# Designing a minibinder for a Pantoea nucleoside phosphorylase

The target is a pyrimidine/purine nucleoside phosphorylase from Pantoea, possibly just one domain of it. Its binding site consists mostly of beta strands, one of which offers an open backbone edge beside a surface of hydrophobic and charged side chains.

Target sequence: MSDTLTFDRTYIFFDGRVVLRDFYQDDIKLTMGYMAKGEFKWLADKTERFTIVSGLANFIFDGKIIPAEPGSIITVPEGKTFTVHVSEPIDYRCYYG

The 63-residue binder lays two short strands along that edge and two helices over the neighbouring surface.

Starting binder sequence: RFEAAEGPYEIRNRFTLTKDSDDFQIFLIFIREAFEKSGVKDPKQIQEILERELKQVLEILNS

Here is the predicted structure of the unmutated complex.
């Protein structure tokens, strides 16, 4: 297990309502994300594994509504378009693959 | 792909963080600046985000 974590870059989307911070531990990418109250549509180019740290939201794809609260783990399969409907601003961690 | 996203703004700053690093303050300054530029105006909200992020970083480094 690596003793290092490399912070790589920040992405700011939706006029600042979404802030993503990308890290690598060895070759493993992870994102620490923030989404303000609102509704945000995404494409999962790779499977996305969300862990919610704070806030409240619904993840919506394949006709399903998956509620998310602190501690929730949501997996969005590769190739899916999904919507995150945020009712209280969320902080989350996301792993890929 | 950011197909549904409205224009990303990208800031590329590379830091390597370790358990014994003195760079945590510099890292936190960059993250605070990003949130201020993003339009998060409440200093208490930003501080809470930074504290949660630092806790997660330390958990990852100590795991």
């Amino acid at each position: 297990m690596s003793d290092t974590l490399t912070f790589d870059r920040t992405y700011i989307f939706f006029d600042g309502r979404v802030v993503l911070r990308d890290f690598y531990q060895d070759d493993i990418k992870l994102t620490m994300g923030y989404m303000a109250k609102g509704e945000f549509k995404w494409l999962a180019d790779k499977t996305e594994r969300f862990t919610i740290v704070s806030g409240l939201a619904n993840f919506i794809f394949d006709g399903k509504i998956i509620p998310a609260e602190p501690g929730s783990i949501i997996t969005v399969p590769e190739g899916k378009t999904f919507t995150v409907h945020v009712s209280e601003p969320i902080d989350y961690r996301c792993y890929y693959g | 792909r950011f197909e549904a996203a409205e224009g990303p703004y990208e800031i590329r700053n590379r830091f390597t963080l370790t358990k014994d690093s003195d760079d945590f303050q510099i890292f936190l300054i960059f993250i605070r600046e990003a949130f201020e530029k993003s339009g998060v105006k409440d200093p208490k909200q930003i501080q809470e985000i930074l504290e949660r992020e630092l806790k997660q970083v330390l958990e990852i480094l100590n795991s």

Every structure and every effect on binding here is computed rather than measured. Each mutant is built from, and compared with, the working design, meaning the best one so far. Substitutions are always in the binder.

## 1. Ile11Ala

If the budget covers only mutants that improve predicted binding, does Ile11Ala qualify? It qualifies: predicted binding rises, and this mutant becomes the working design.

Position 11, in the binder's first strand, makes a backbone hydrogen bond to target Thr10 with either side chain. The differences lie elsewhere: binder Phe2, Leu17 and Phe35 gain contacts with target Phe40, Phe7 and Ile12, respectively, while some others lapse. The smaller side chain may let the binder settle more comfortably.

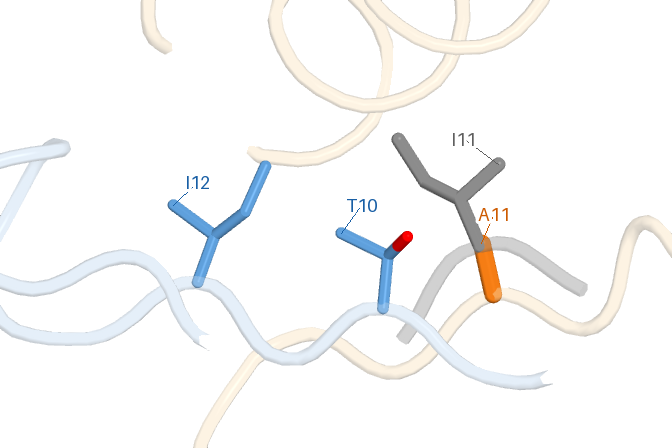
Ile11Ala, with the old side chain in gray, the new one in orange, and target Thr10 and Ile12 in blue. Here and below, any dashes link polar atoms that lie close in one sampled model; the text follows the consensus of the predictions, so the two can differ.

## 2. Ile60Phe

What does Ile60Phe do to the modelled strength of the complex? Nothing notable, so Ile60 stays.

From the binder's second helix, isoleucine touches target Leu5, Phe23 and Arg93. Phenylalanine gives up Phe23 but reaches target Gln25, Leu30 and Met32, while binder Glu53 loses its own contact with Met32. The gains and losses may cancel.

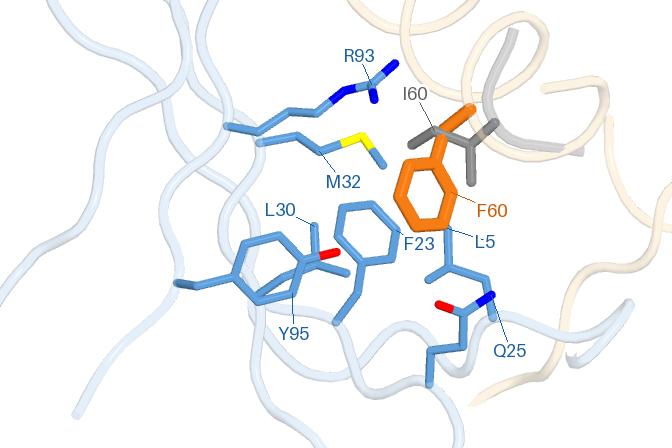
Ile60Phe among target Leu5, Phe23, Gln25, Leu30, Met32 and Arg93.

## 3. Arg52Lys

Is the binder expected to be worse than the working design after Arg52Lys? Yes, it is predicted to bind far worse, and Arg52 stays.

This second-helix arginine forms a salt bridge with target Asp91 and leans against target Tyr34. Lysine keeps the bridge but misses the tyrosine. Charge alone seems insufficient here, perhaps because arginine's broad, flat tip suits an aromatic neighbour better than lysine's small amine does.

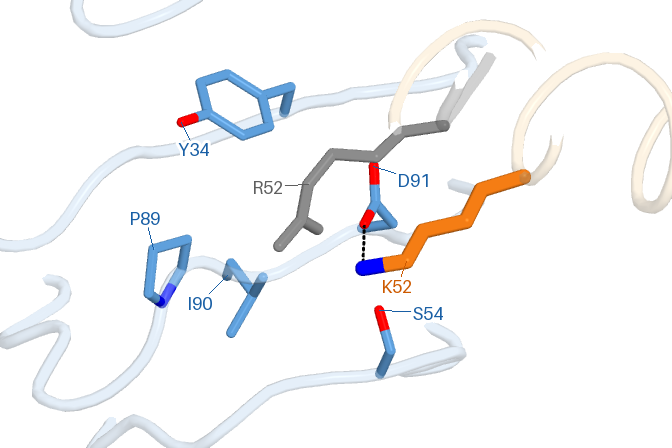
Arg52Lys beside target Tyr34 and Asp91.

## 4. Arg52Ala

Can you tell whether Arg52Ala improves or worsens predicted binding? It worsens it greatly and is set aside.

Alanine loses both the salt bridge and the contact with target Tyr34, and only grazes target Asp91. Both replacements give up the tyrosine, which suggests that arginine's value lies in engaging the two target residues together.

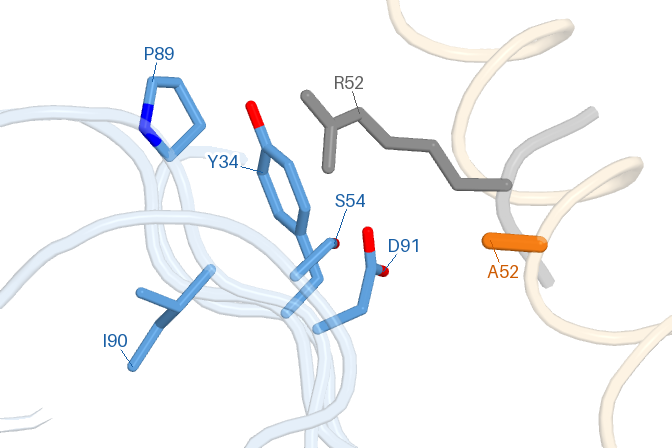
Arg52Ala beside target Tyr34 and Asp91.

## 5. Phe2Lys

With room only for predicted improvements, does Phe2Lys make the cut? It doesn't; computed binding goes down.

In the binder's opening loop, Phe2 nestles among target Phe13, Phe14, Phe40, Lys41 and Trp42. Lysine finds no lasting partner, and binder Arg1 loses its backbone hydrogen bond to target Leu43. A flexible, charged side chain is probably a poor match for this largely aromatic patch.

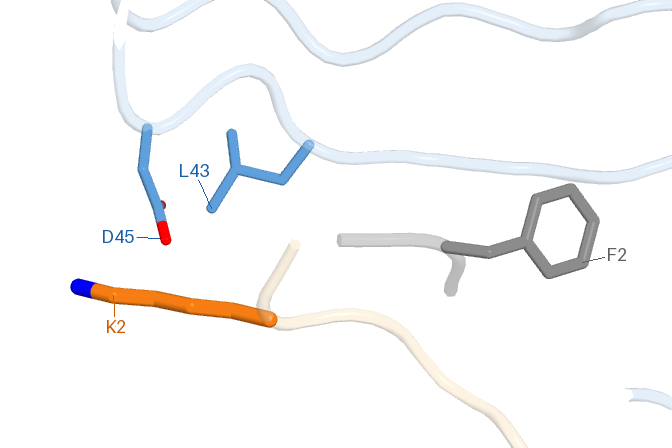
Phe2Lys near target Leu43 and Asp45, with the old binder laid onto the new pose.

## 6. Arg14Ile

What happens to the predicted strength of the complex with Arg14Ile? It falls sharply, so Arg14 remains.

Sitting in the loop between the binder's strands, the arginine makes a salt bridge with target Asp8. Isoleucine still touches that aspartate but offers only hydrocarbon to its negative charge, a likely reason for the loss.

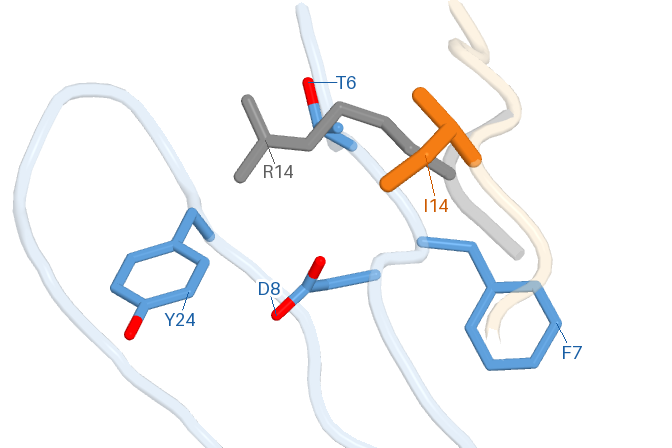
Arg14Ile with target Thr6, Phe7, Asp8 and Tyr24.

## 7. Ile31Pro

Does Ile31Pro leave a worse binder than the working design? Yes, predicted binding is far worse, and the mutant is dropped.

Ile31 rests against target Arg21 from the binder's first helix. The mutant cannot be placed reliably on the target, so its contacts are unknown. Proline lacks the backbone hydrogen that a helix uses for bonding and may distort this one.

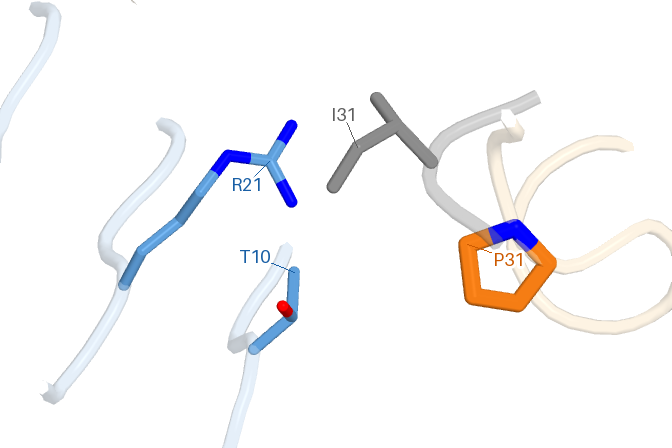
Ile31Pro laid onto the earlier design's pose, near target Thr10 and Arg21.

## 8. Ile49Ala

Would you expect Ile49Ala to improve or worsen binding? It worsens predicted binding by a wide margin, so Ile49 stays.

This second-helix isoleucine lies against target Val19 and Tyr34. With alanine, no dependable arrangement of the complex emerges. Shortening the side chain plausibly removes a hydrophobic support that seats the helix.

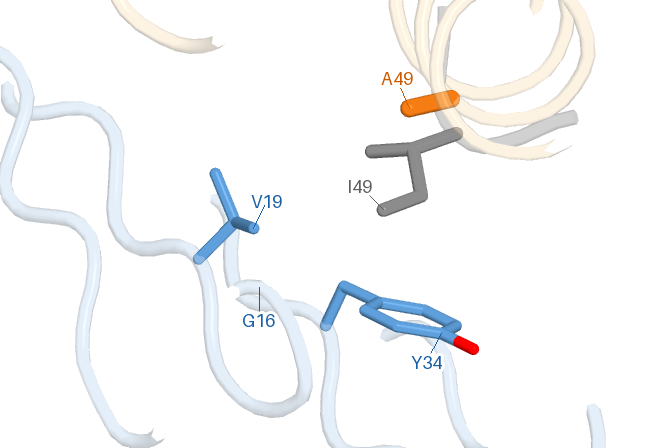
Ile49Ala with target Gly16, Val19 and Tyr34.

## 9. Ile31Trp, Val40Asn, Arg52Trp and Glu53Gln

If only predicted gains earn a place, does the combination of Ile31Trp, Val40Asn, Arg52Trp and Glu53Gln earn one? It doesn't; modelled binding drops steeply.

In the working design, binder Ile31 touches target Arg21, and Val40, in the loop between the helices, touches target Asp15. Binder Arg52 and Glu53 form salt bridges with target Asp91 and Arg21. The mutant, whose position on the target is uncertain, removes both charges and adds two bulky rings. Losing Arg52 is a reasonable suspect, but no single substitution can be blamed.

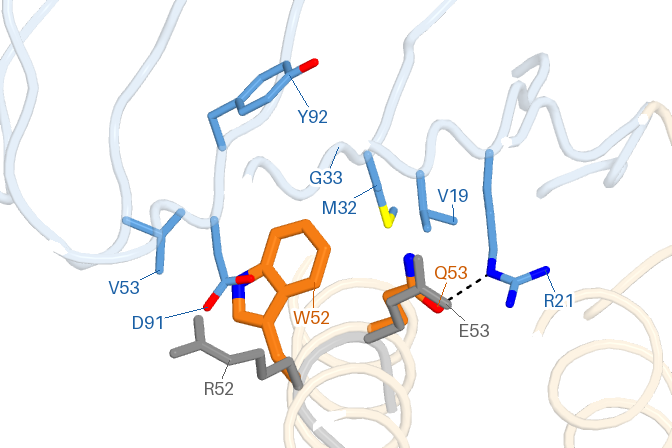
Arg52Trp and Glu53Gln near target Val19, Arg21, Met32 and Asp91.

## 10. Glu3Asp

How does Glu3Asp affect the computed strength of the complex? Hardly at all, and Glu3 is retained.

This glutamate in the opening loop only brushes target Lys41, Leu43 and Thr81. The shorter aspartate has the same charge and makes no consistent contact. There is apparently little to lose here.

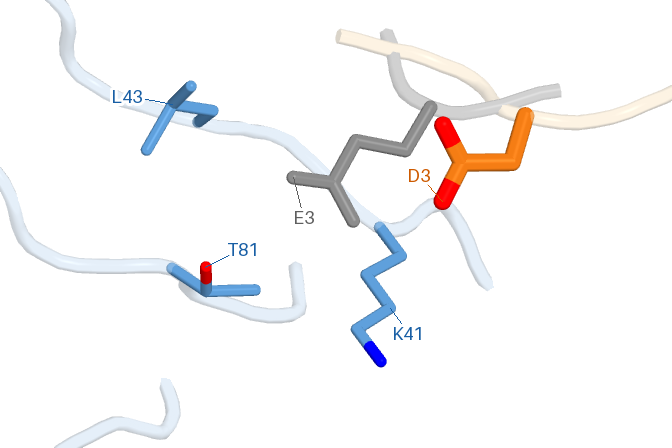
Glu3Asp with target Lys41, Leu43 and Thr81.

## 11. Arg1His, Phe2Tyr, Glu53Phe and Leu61Phe

Is the binder worse off after Arg1His, Phe2Tyr, Glu53Phe and Leu61Phe? No, it is predicted to bind better, and all four enter the working design.

In the opening loop, His1 trades a backbone hydrogen bond with target Leu43 for a hydrogen bond with target Glu48. Tyr2 gives up most of the aromatic patch, just skimming target Phe13 and Lys41. In the second helix, Phe61 meets target Asp3 and Leu5, as leucine does.

Binder Phe53 loses the salt bridge to target Arg21 but still touches Arg21 and Met32, and adds target Val19, Gly33 and Tyr34. Covering this largely nonpolar surface with a ring could repay the lost charge pair, although the substitutions arrive together and none can take the credit alone.

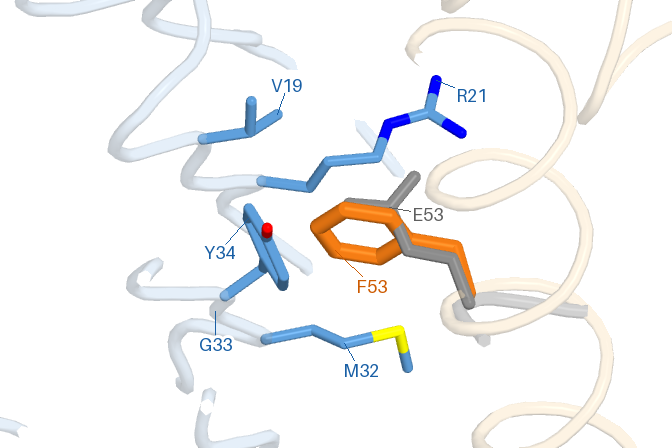
Glu53Phe with target Val19, Arg21, Met32, Gly33 and Tyr34.

## 12. Ile60Phe

Can you tell whether Ile60Phe improves or worsens binding in this new working design? It makes predicted binding far worse, so Ile60 stays.

As in mutant 2, the ring exchanges target Phe23 for Gln25, Leu30 and Met32, so its own contacts don't explain the different outcome. Elsewhere, binder Arg14 and Thr16 lose their hold on target Thr6. Perhaps a helix already carrying Phe53 and Phe61 cannot fit another ring without shifting. A substitution that is neutral in one design can be costly in another.

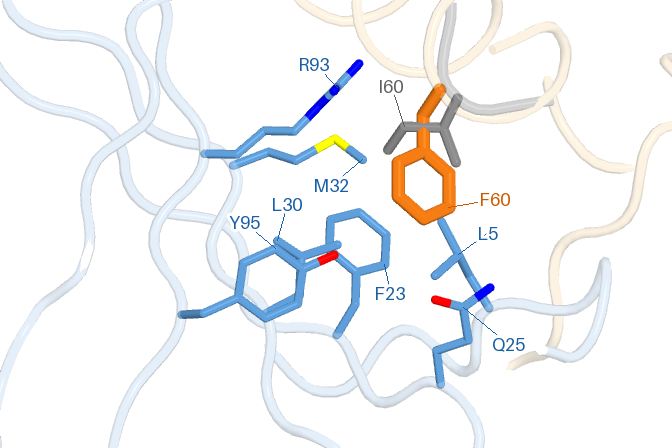
Ile60Phe beside target Leu5, Phe23, Gln25, Leu30, Met32 and Arg93.

## 13. Tyr9Asn

On a budget reserved for stronger predicted binders, does Tyr9Asn qualify? It doesn't; expected binding falls a long way.

Tyr9, in the first strand, both hydrogen-bonds to the backbone of target Ile12 and presses against that residue. Asparagine keeps only the bond, and farther along, binder Lys19 loses its backbone pairing with target Asp3. The ring probably supplies hydrophobic cover that a small polar side chain cannot.

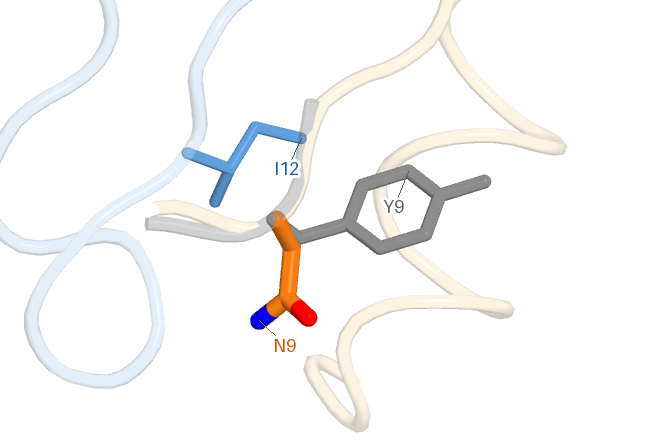
Tyr9Asn beside target Ile12.

## 14. Arg12His

What does Arg12His do to the predicted strength of the complex? Nothing much, and the working design keeps Arg12.

This first-strand arginine forms a salt bridge with target Asp8 but also sits close to the positive charge of target Arg9. Histidine, usually neutral, still touches Arg9 while shedding both the attraction and the repulsion, which may offset each other.

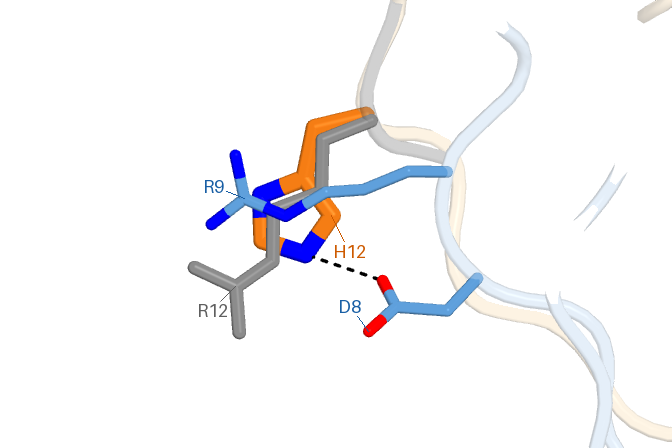
Arg12His with target Asp8 and Arg9.

## 15. Phe35Leu

Does Phe35Leu make a poorer binder than the working design? No, modelled binding is better, and the substitution is carried forward.

From the first helix, phenylalanine contacts target Ile12 and Val19, whereas leucine reaches only Ile12. Some contacts elsewhere also disappear, so contacts alone don't account for the gain. With binder Phe53 now also against target Val19, a smaller residue may relieve crowding.

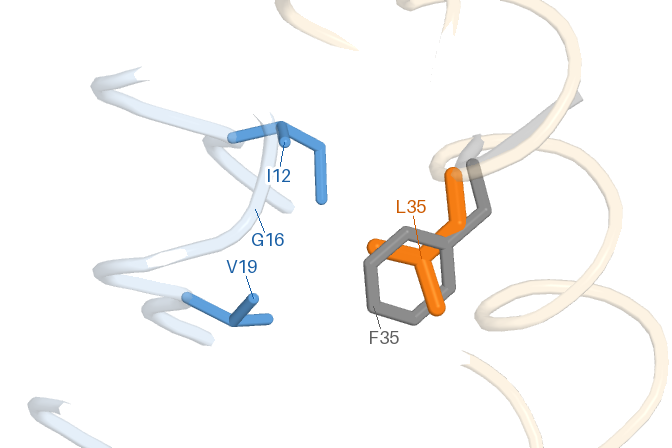
Phe35Leu with target Ile12, Gly16 and Val19.

## 16. Pro8Val, Arg12Tyr, Ile49Pro and Gln56Ile

Do Pro8Val, Arg12Tyr, Ile49Pro and Gln56Ile together improve or worsen binding? They worsen predicted binding severely, and none is kept.

Beforehand, binder Pro8 touches target Tyr11 and Phe13, Arg12 touches target Arg9, and Ile49 touches target Val19 and Tyr34. Binder Gln56, in the second helix, hydrogen-bonds to target Arg93 and to the backbone of target Gly33 and Tyr92. The mutant yields no trustworthy bound structure. Proline may disrupt the helix, and isoleucine's side chain cannot make glutamine's hydrogen bonds, but these effects cannot be separated.

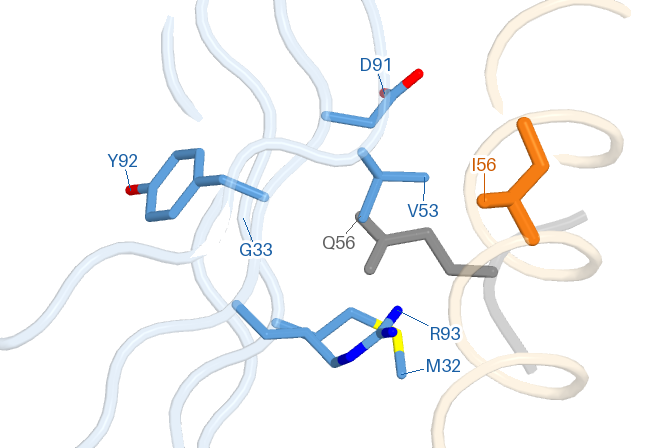
Gln56Ile laid onto the earlier design's pose, near target Met32, Gly33, Asp91, Tyr92 and Arg93.

## 17. Asn13His

If a mutant must raise predicted binding to be kept, does Asn13His pass? It doesn't; computed binding is flat.

Either residue at this first-strand position pairs with target Asp8 through the backbone, which may be why the swap matters little.

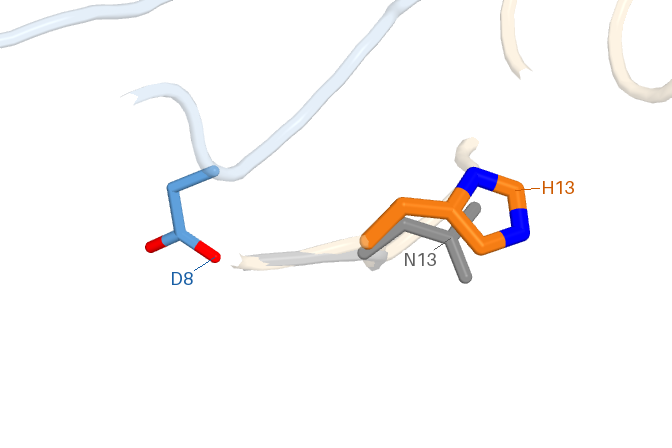
Asn13His beside target Asp8.

## What this target wants from a binder

The best design overall is mutant 15, which carries Arg1His, Phe2Tyr, Ile11Ala, Phe35Leu, Glu53Phe and Leu61Phe. It is predicted to bind far better than the starting binder, and its interface is modelled with confidence.

Final binder sequence: HYEAAEGPYEARNRFTLTKDSDDFQIFLIFIREALEKSGVKDPKQIQEILERFLKQVLEIFNS

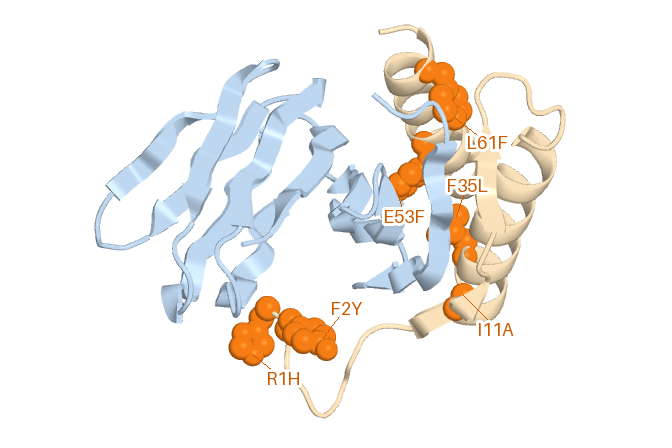
The whole final complex, with the target in pale blue, the binder in pale orange, and side chains that differ from the start as orange spheres.

The predictions favor a binder whose backbone pairs with the target's edge from Asp3 to Ile12. Along the binder's strands, they favor an aromatic ring at position 9 against target Ile12, a small alanine at 11, and arginine at 14 opposite target Asp8. Binder positions 3, 12 and 13 each tolerate the single substitution tried there.

On the helices, they favor a substantial hydrophobic residue at 49 against target Val19 and Tyr34, and arginine at 52 spanning target Tyr34 and Asp91. Phenylalanine at 53 belongs to a favored group of substitutions, and with that group present, leucine at 35 and isoleucine at 60 both do better than phenylalanine. The hydrogen bonds of binder Gln56 look worth keeping, though they are never tested alone.

The predictions argue against putting proline in the helices, placing lysine at position 2, shrinking Tyr9 or Ile49, removing the charge of Arg14, and replacing Arg52, even with a residue of the same charge.